The target is a co-chaperone DjlA N-terminal domain-containing protein from Burkholderiales, possibly a single domain of it: MRHYPVNSPQAAARIVALTVVADGDIAASEIECLDRLAVHEQLGLTRHELLTLLDHFCEDLLSSGQLNWADICPVDERTLADLMSEIEDFTLRLKVLRLCVELAEADAHVDDGESAVLSAAVEHWGLHREMFRPPARN

The starting design is a 67-residue minibinder: MREEEEAWERLKARAERIYRSLSPEEKEQFNEFAERIRERADDDVDPDDIFFLSAYLFKVFKKRQRQ

The site is mostly helical. Binder helix 3 lies on a hydrophobic patch that includes target Leu94, Leu97, Val101 and Leu118. Helix 1 meets the target's charged Arg36, Arg98 and Glu105, while helix 2 covers its Phe90, Glu130 and Met131. All structures and binding effects here are computed, so experiments might show something different.

Each round is compared with the reference, the best design so far, which is initially the starting design.

## Round 1: R36S

Q: Binder Arg36 hydrogen-bonds to the backbone of target Glu130, Met131 and Arg133. What does R36S do?

A: Predicted binding is about the same, and the reference stays. Ser36 keeps only a hydrogen bond to target Glu130, suggesting that the long arginine is dispensable here.

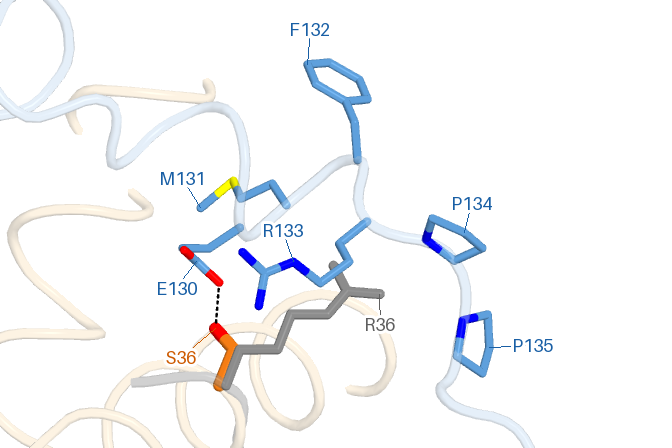
R36S near target Glu130, Met131 and Arg133, with the old side chain gray, the new one orange and target residues blue. In every panel, a dashed line is a polar contact in that particular model; a bond that most other predictions lack is treated as absent in the text.

## Round 2: R64K

Q: In helix 3, binder Arg64 rests against target Val122. How does R64K fare?

A: It is level by the score and is not kept. Lys64 still touches Val122 and adds a salt bridge to target Glu123, perhaps worth little because water competes for both charges.

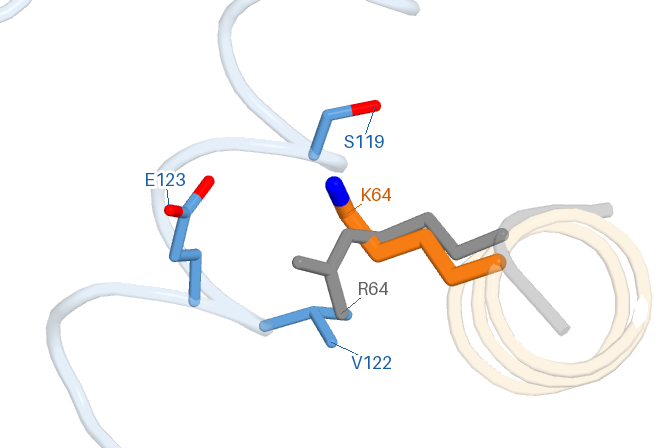
R64K beside target Ser119, Val122 and Glu123.

## Round 3: D42L/D49E

Q: Binder loop residue Asp42 hydrogen-bonds to target Thr91, and binder Asp49 pairs with target Arg98. What follows from D42L/D49E?

A: Predicted binding hardly moves, so neither is retained. Leu42 loses steady target contact, while Glu49 preserves the salt bridge. New contacts, including binder Asp44 against target Thr91, may compensate.

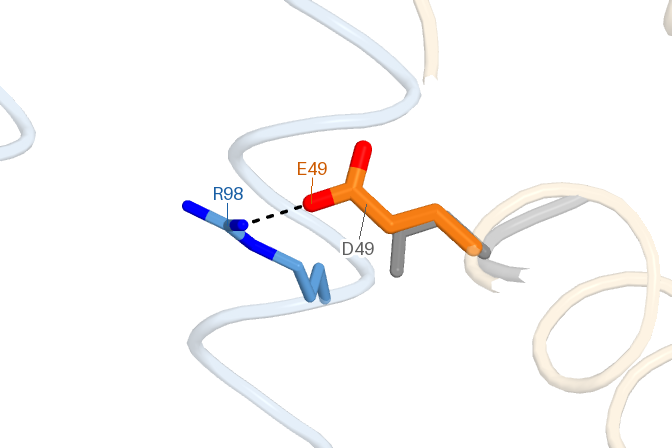
D49E beside target Arg98.

## Round 4: R64Q

Q: Does R64Q, which removes the charge from the binder side chain touching target Val122, matter?

A: The variant is predicted to bind about as well, and Arg64 remains. Gln64 touches target Val122, now joined by binder Val60. A positive charge seems optional here.

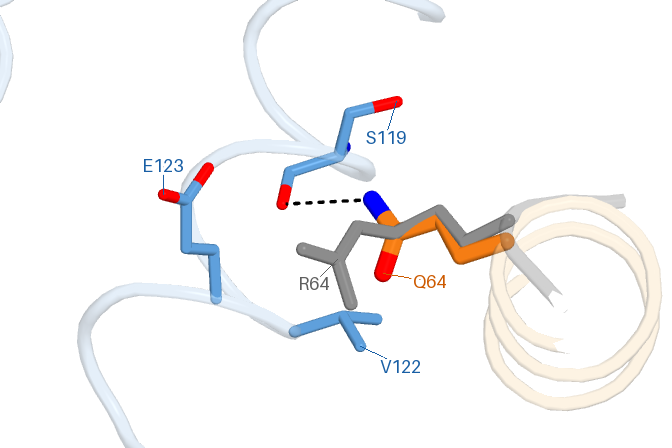
R64Q with target Ser119, Val122 and Glu123.

## Round 5: E39F

Q: Binder Glu39, in helix 2, has no lasting contact with the target. What comes of E39F?

A: The result is a tie by the score, leaving the reference in place. Small contact gains appear elsewhere, but Phe39 finds no steady partner, which probably explains the tie.

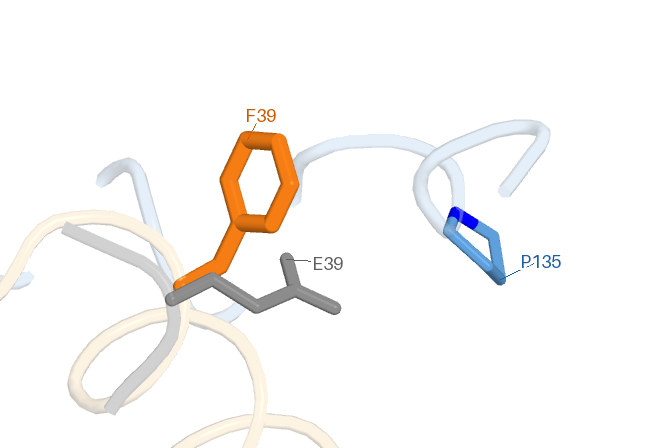
E39F near target Pro135.

## Round 6: R14M

Q: In helix 1, binder Arg14 forms a salt bridge with target Glu105. How does R14M compare?

A: Predicted binding is similar, and Arg14 stays. Met14 only grazes Glu105, so this salt bridge appears to contribute little.

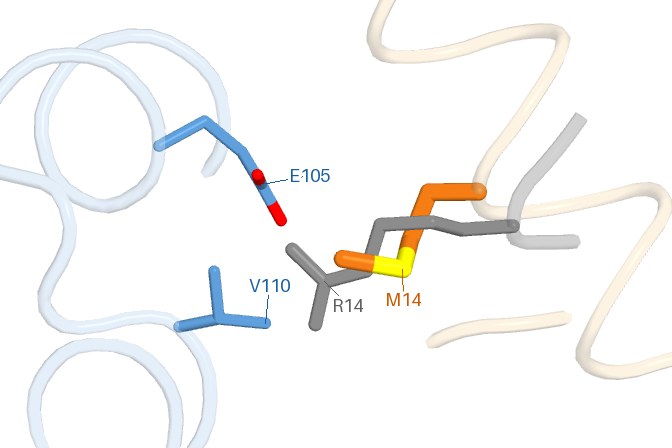
R14M beside target Glu105 and Val110.

## Round 7: E32M

Q: Binder Glu32, in helix 2, does not consistently touch the target. What does E32M change?

A: It is predicted neither to strengthen nor to weaken binding appreciably, and is dropped. Met32 also lacks a stable contact, so its hydrophobic side chain likely goes unused.

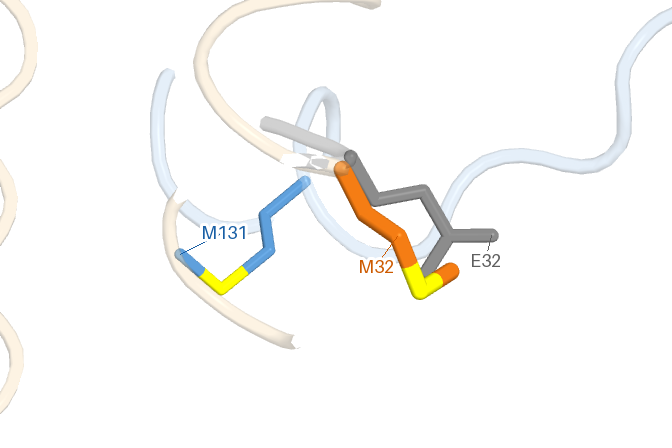
E32M near target Met131.

## Round 8: V60A

Q: Binder Val60 sits against target Leu118 and Ser119. What happens with V60A?

A: Predicted binding holds steady, as does the reference. Ala60 still reaches Leu118, and binder Arg64 picks up target Ser119, possibly offsetting the lost bulk.

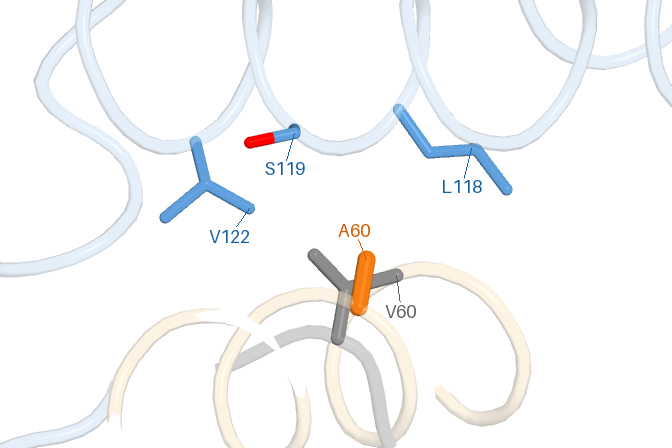
V60A with target Leu118, Ser119 and Val122.

## Round 9: E39Y

Q: Binder Glu39 lacks a regular target partner. How does E39Y fare?

A: It is equivalent by the score and is set aside. Like phenylalanine, tyrosine makes no persistent contact, suggesting that this position offers a ring little to grip.

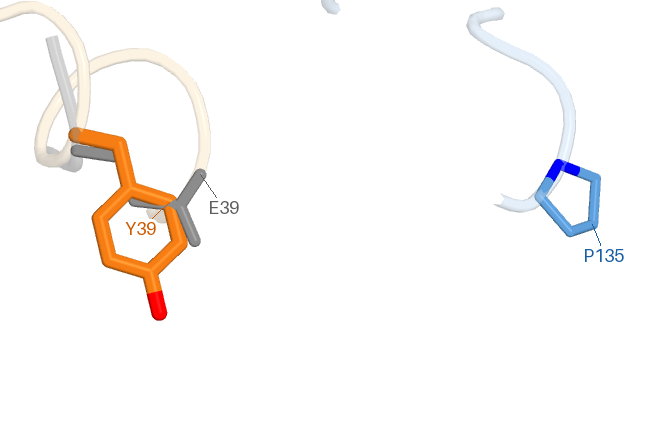
E39Y near target Pro135.

## Round 10: R14N/D42R

Q: Binder Arg14 pairs with target Glu105, and binder Asp42 hydrogen-bonds to target Thr91. What does R14N/D42R do?

A: The design is predicted to bind much as before, so the reference stands. Asn14 hydrogen-bonds to Glu105, while Arg42 touches Thr91 without hydrogen bonding. Both positions appear tolerant of charge changes.

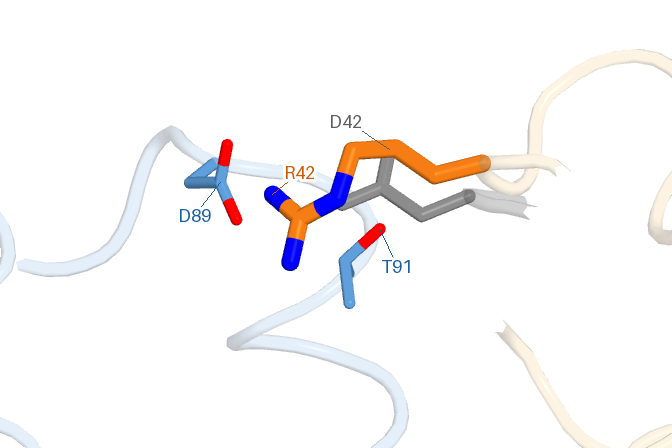
D42R beside target Asp89 and Thr91.

## Round 11: Y56W

Q: Binder Tyr56 lies on target Val101 and Leu118. What is the effect of Y56W?

A: Predicted binding is essentially unchanged, and Tyr56 stays. Trp56 keeps target Val101 but exchanges Leu118 for Glu114, apparently an even trade.

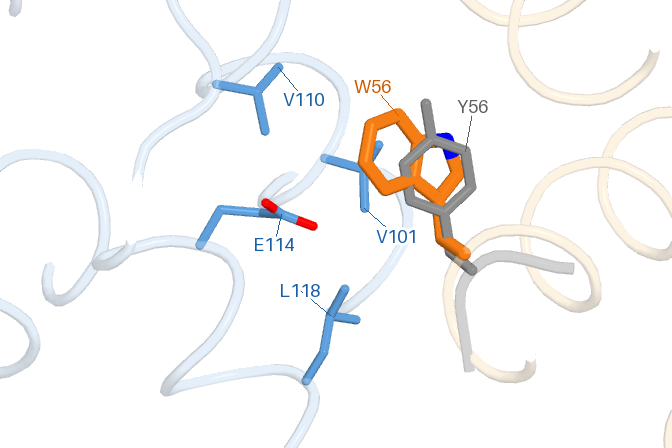
Y56W among target Val101, Glu114 and Leu118.

## Round 12: A7I/I37M

Q: Binder Ala7 makes no steady target contact, while binder Ile37 touches target Phe90 and Leu94. How does A7I/I37M compare?

A: It is predicted to bind better and becomes the reference. Ile7 reaches target Glu102 and Glu105. Met37 gives up target Leu94 but keeps Phe90, which binder Ala41 now touches too. The added packing may explain the gain, though neither substitution is tested alone.

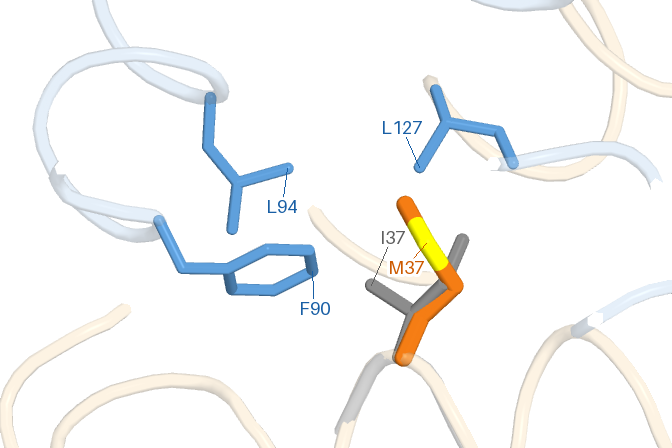
I37M with target Phe90, Leu94 and Leu127.

## Round 13: L11R/F58L

Q: Binder Leu11 contacts target Val101, Glu102 and Glu105, and binder Phe58 meets target Met131. What follows from L11R/F58L?

A: Predicted binding is far weaker, and the pair is discarded. Both new residues keep those partners, and Arg11 even adds a salt bridge to Glu102, but binder Ile7 and Arg10 lose their packing against target Glu105. The long arginine may crowd helix 1, although losing the ring at position 58 could also be responsible.

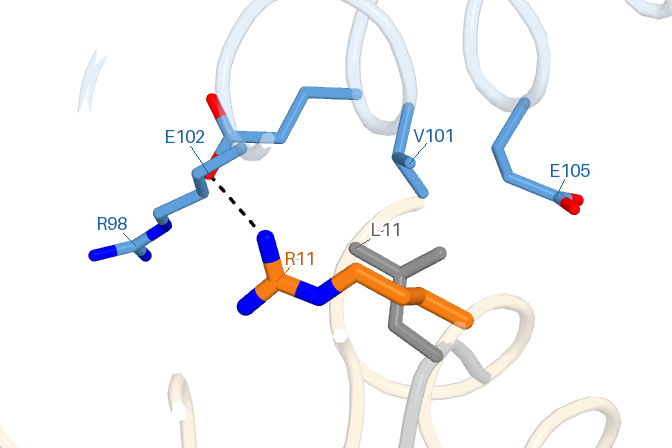
L11R among target Arg98, Val101, Glu102 and Glu105.

## Round 14: R36N/R40Y

Q: Binder Arg36 touches target Glu130. Binder Arg40 forms a salt bridge with that glutamate and lies on target Phe90, near Arg93. What does R36N/R40Y do?

A: The pair is predicted to weaken binding and is not kept. Asn36 hydrogen-bonds to the target backbone, while Tyr40 retains Phe90 and replaces the salt bridge with a hydrogen bond. Since serine is tolerated at position 36, the change at 40 is the likelier cause, though it is not isolated.

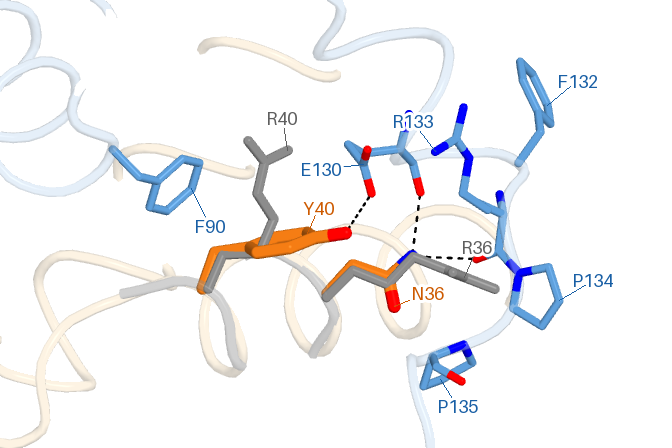
R36N/R40Y near target Phe90, Glu130 and Arg133.

## Round 15: L11A

Q: Binder Leu11 sits against target Val101, Glu102 and Glu105. How does L11A fare?

A: It is superior by the score and is carried forward. Ala11 only brushes Val101 and Glu105, and binder Arg10 trades its salt bridge with target Glu105 for a hydrogen bond to that residue's backbone. A small side chain may let helix 1 settle more comfortably, consistent with possible crowding by arginine.

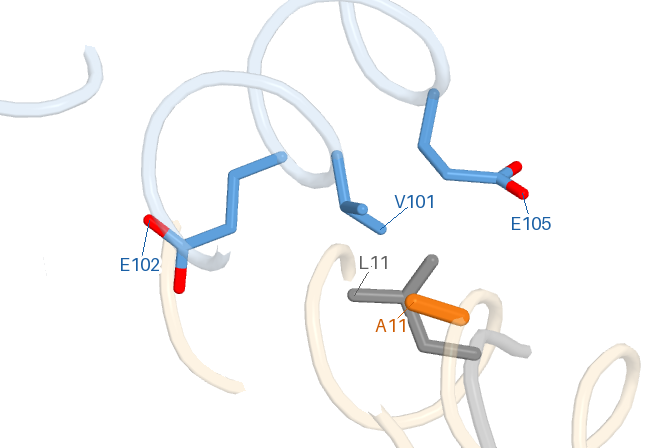
L11A beside target Val101, Glu102 and Glu105.

## Round 16: M1S

Q: Met1, at the binder's N-terminus, has no stable target contact. What comes of M1S?

A: Predicted binding is stronger, making this the new reference. Ser1 only skims target Arg36, but binder Glu4 gains a salt bridge to target Arg98 and contact with Glu102. The benefit is probably indirect, through how the start of helix 1 sits.

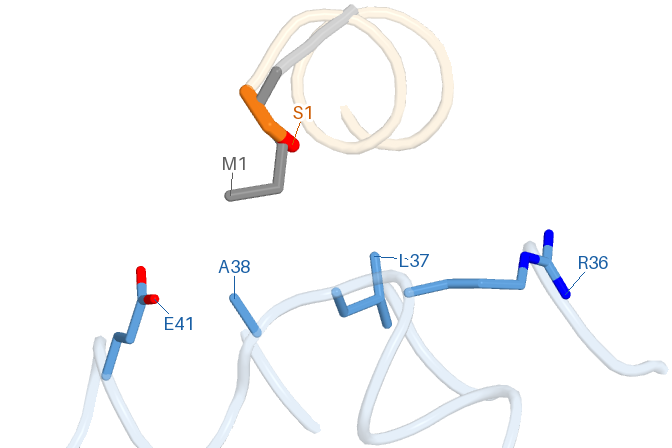
M1S near target Arg36, Leu37, Ala38 and Glu41.

## Round 17: E4P/W8F

Q: Binder Glu4 touches target Leu37 and Glu102, hydrogen-bonds to Gln42 and pairs with Arg98. Binder Trp8 lies on target Arg98 and Glu102. What is the effect of E4P/W8F?

A: The variant is predicted to bind worse, so the reference stands. Pro4 and Phe8 make only glancing contacts, and binder Glu3 loses its salt bridge to target Arg36. Proline cannot replace glutamate's polar bonds and phenylalanine covers less surface than tryptophan, so either or both may account for the loss.

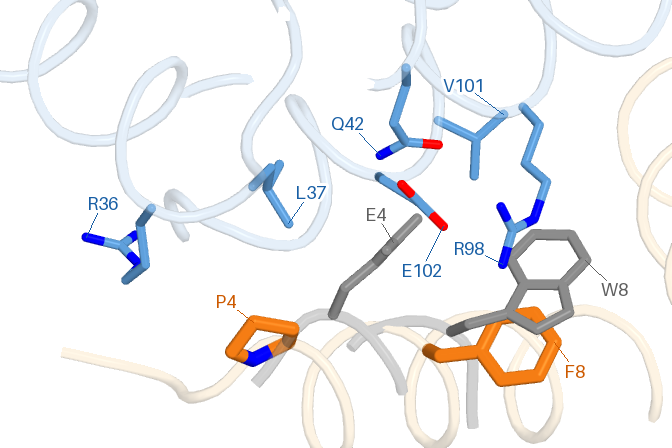
E4P/W8F with target Leu37, Gln42, Arg98 and Glu102.

## What this target wants

The best design carries M1S/A7I/L11A/I37M and is predicted to bind far better than the start, with a confidently modelled interface: SREEEEIWERAKARAERIYRSLSPEEKEQFNEFAERMRERADDDVDPDDIFFLSAYLFKVFKKRQRQ

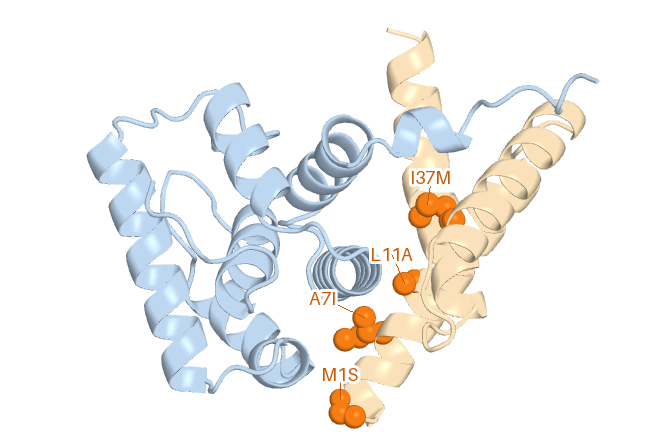
The final complex, with the target pale blue, the binder pale orange and side chains that differ from the start as orange spheres.

The predictions favor a close-fitting helix 1. In the best design, binder Glu3 and Glu4 pair with target Arg36 and Arg98, the bulky binder Ile7 and Trp8 cover target Glu102, and binder positions 1 and 11 are small. On helix 2, Met37 and Arg40 meet target Phe90, while binder Phe33 lies on target Met131. The benefit of Ile7 and Met37 is seen only as a pair.

Helix 3 covers the hydrophobic patch and its rim with binder Leu53, Tyr56, Leu57, Val60 and Phe61, and an acid at position 49 pairs with target Arg98. Tryptophan at 56 and alanine at 60 are tolerated, while the roles of 33, 53, 57 and 61 are inferred from contacts alone.

The substitutions tried at binder positions 14, 32, 39, 42 and 64 make little predicted difference, and an extra salt bridge does not by itself ensure a gain. The predictions disfavor L11R/F58L most, and also R36N/R40Y and E4P/W8F, which argues for keeping position 11 small and preserving binder Glu4, Trp8, Arg40 and Phe58.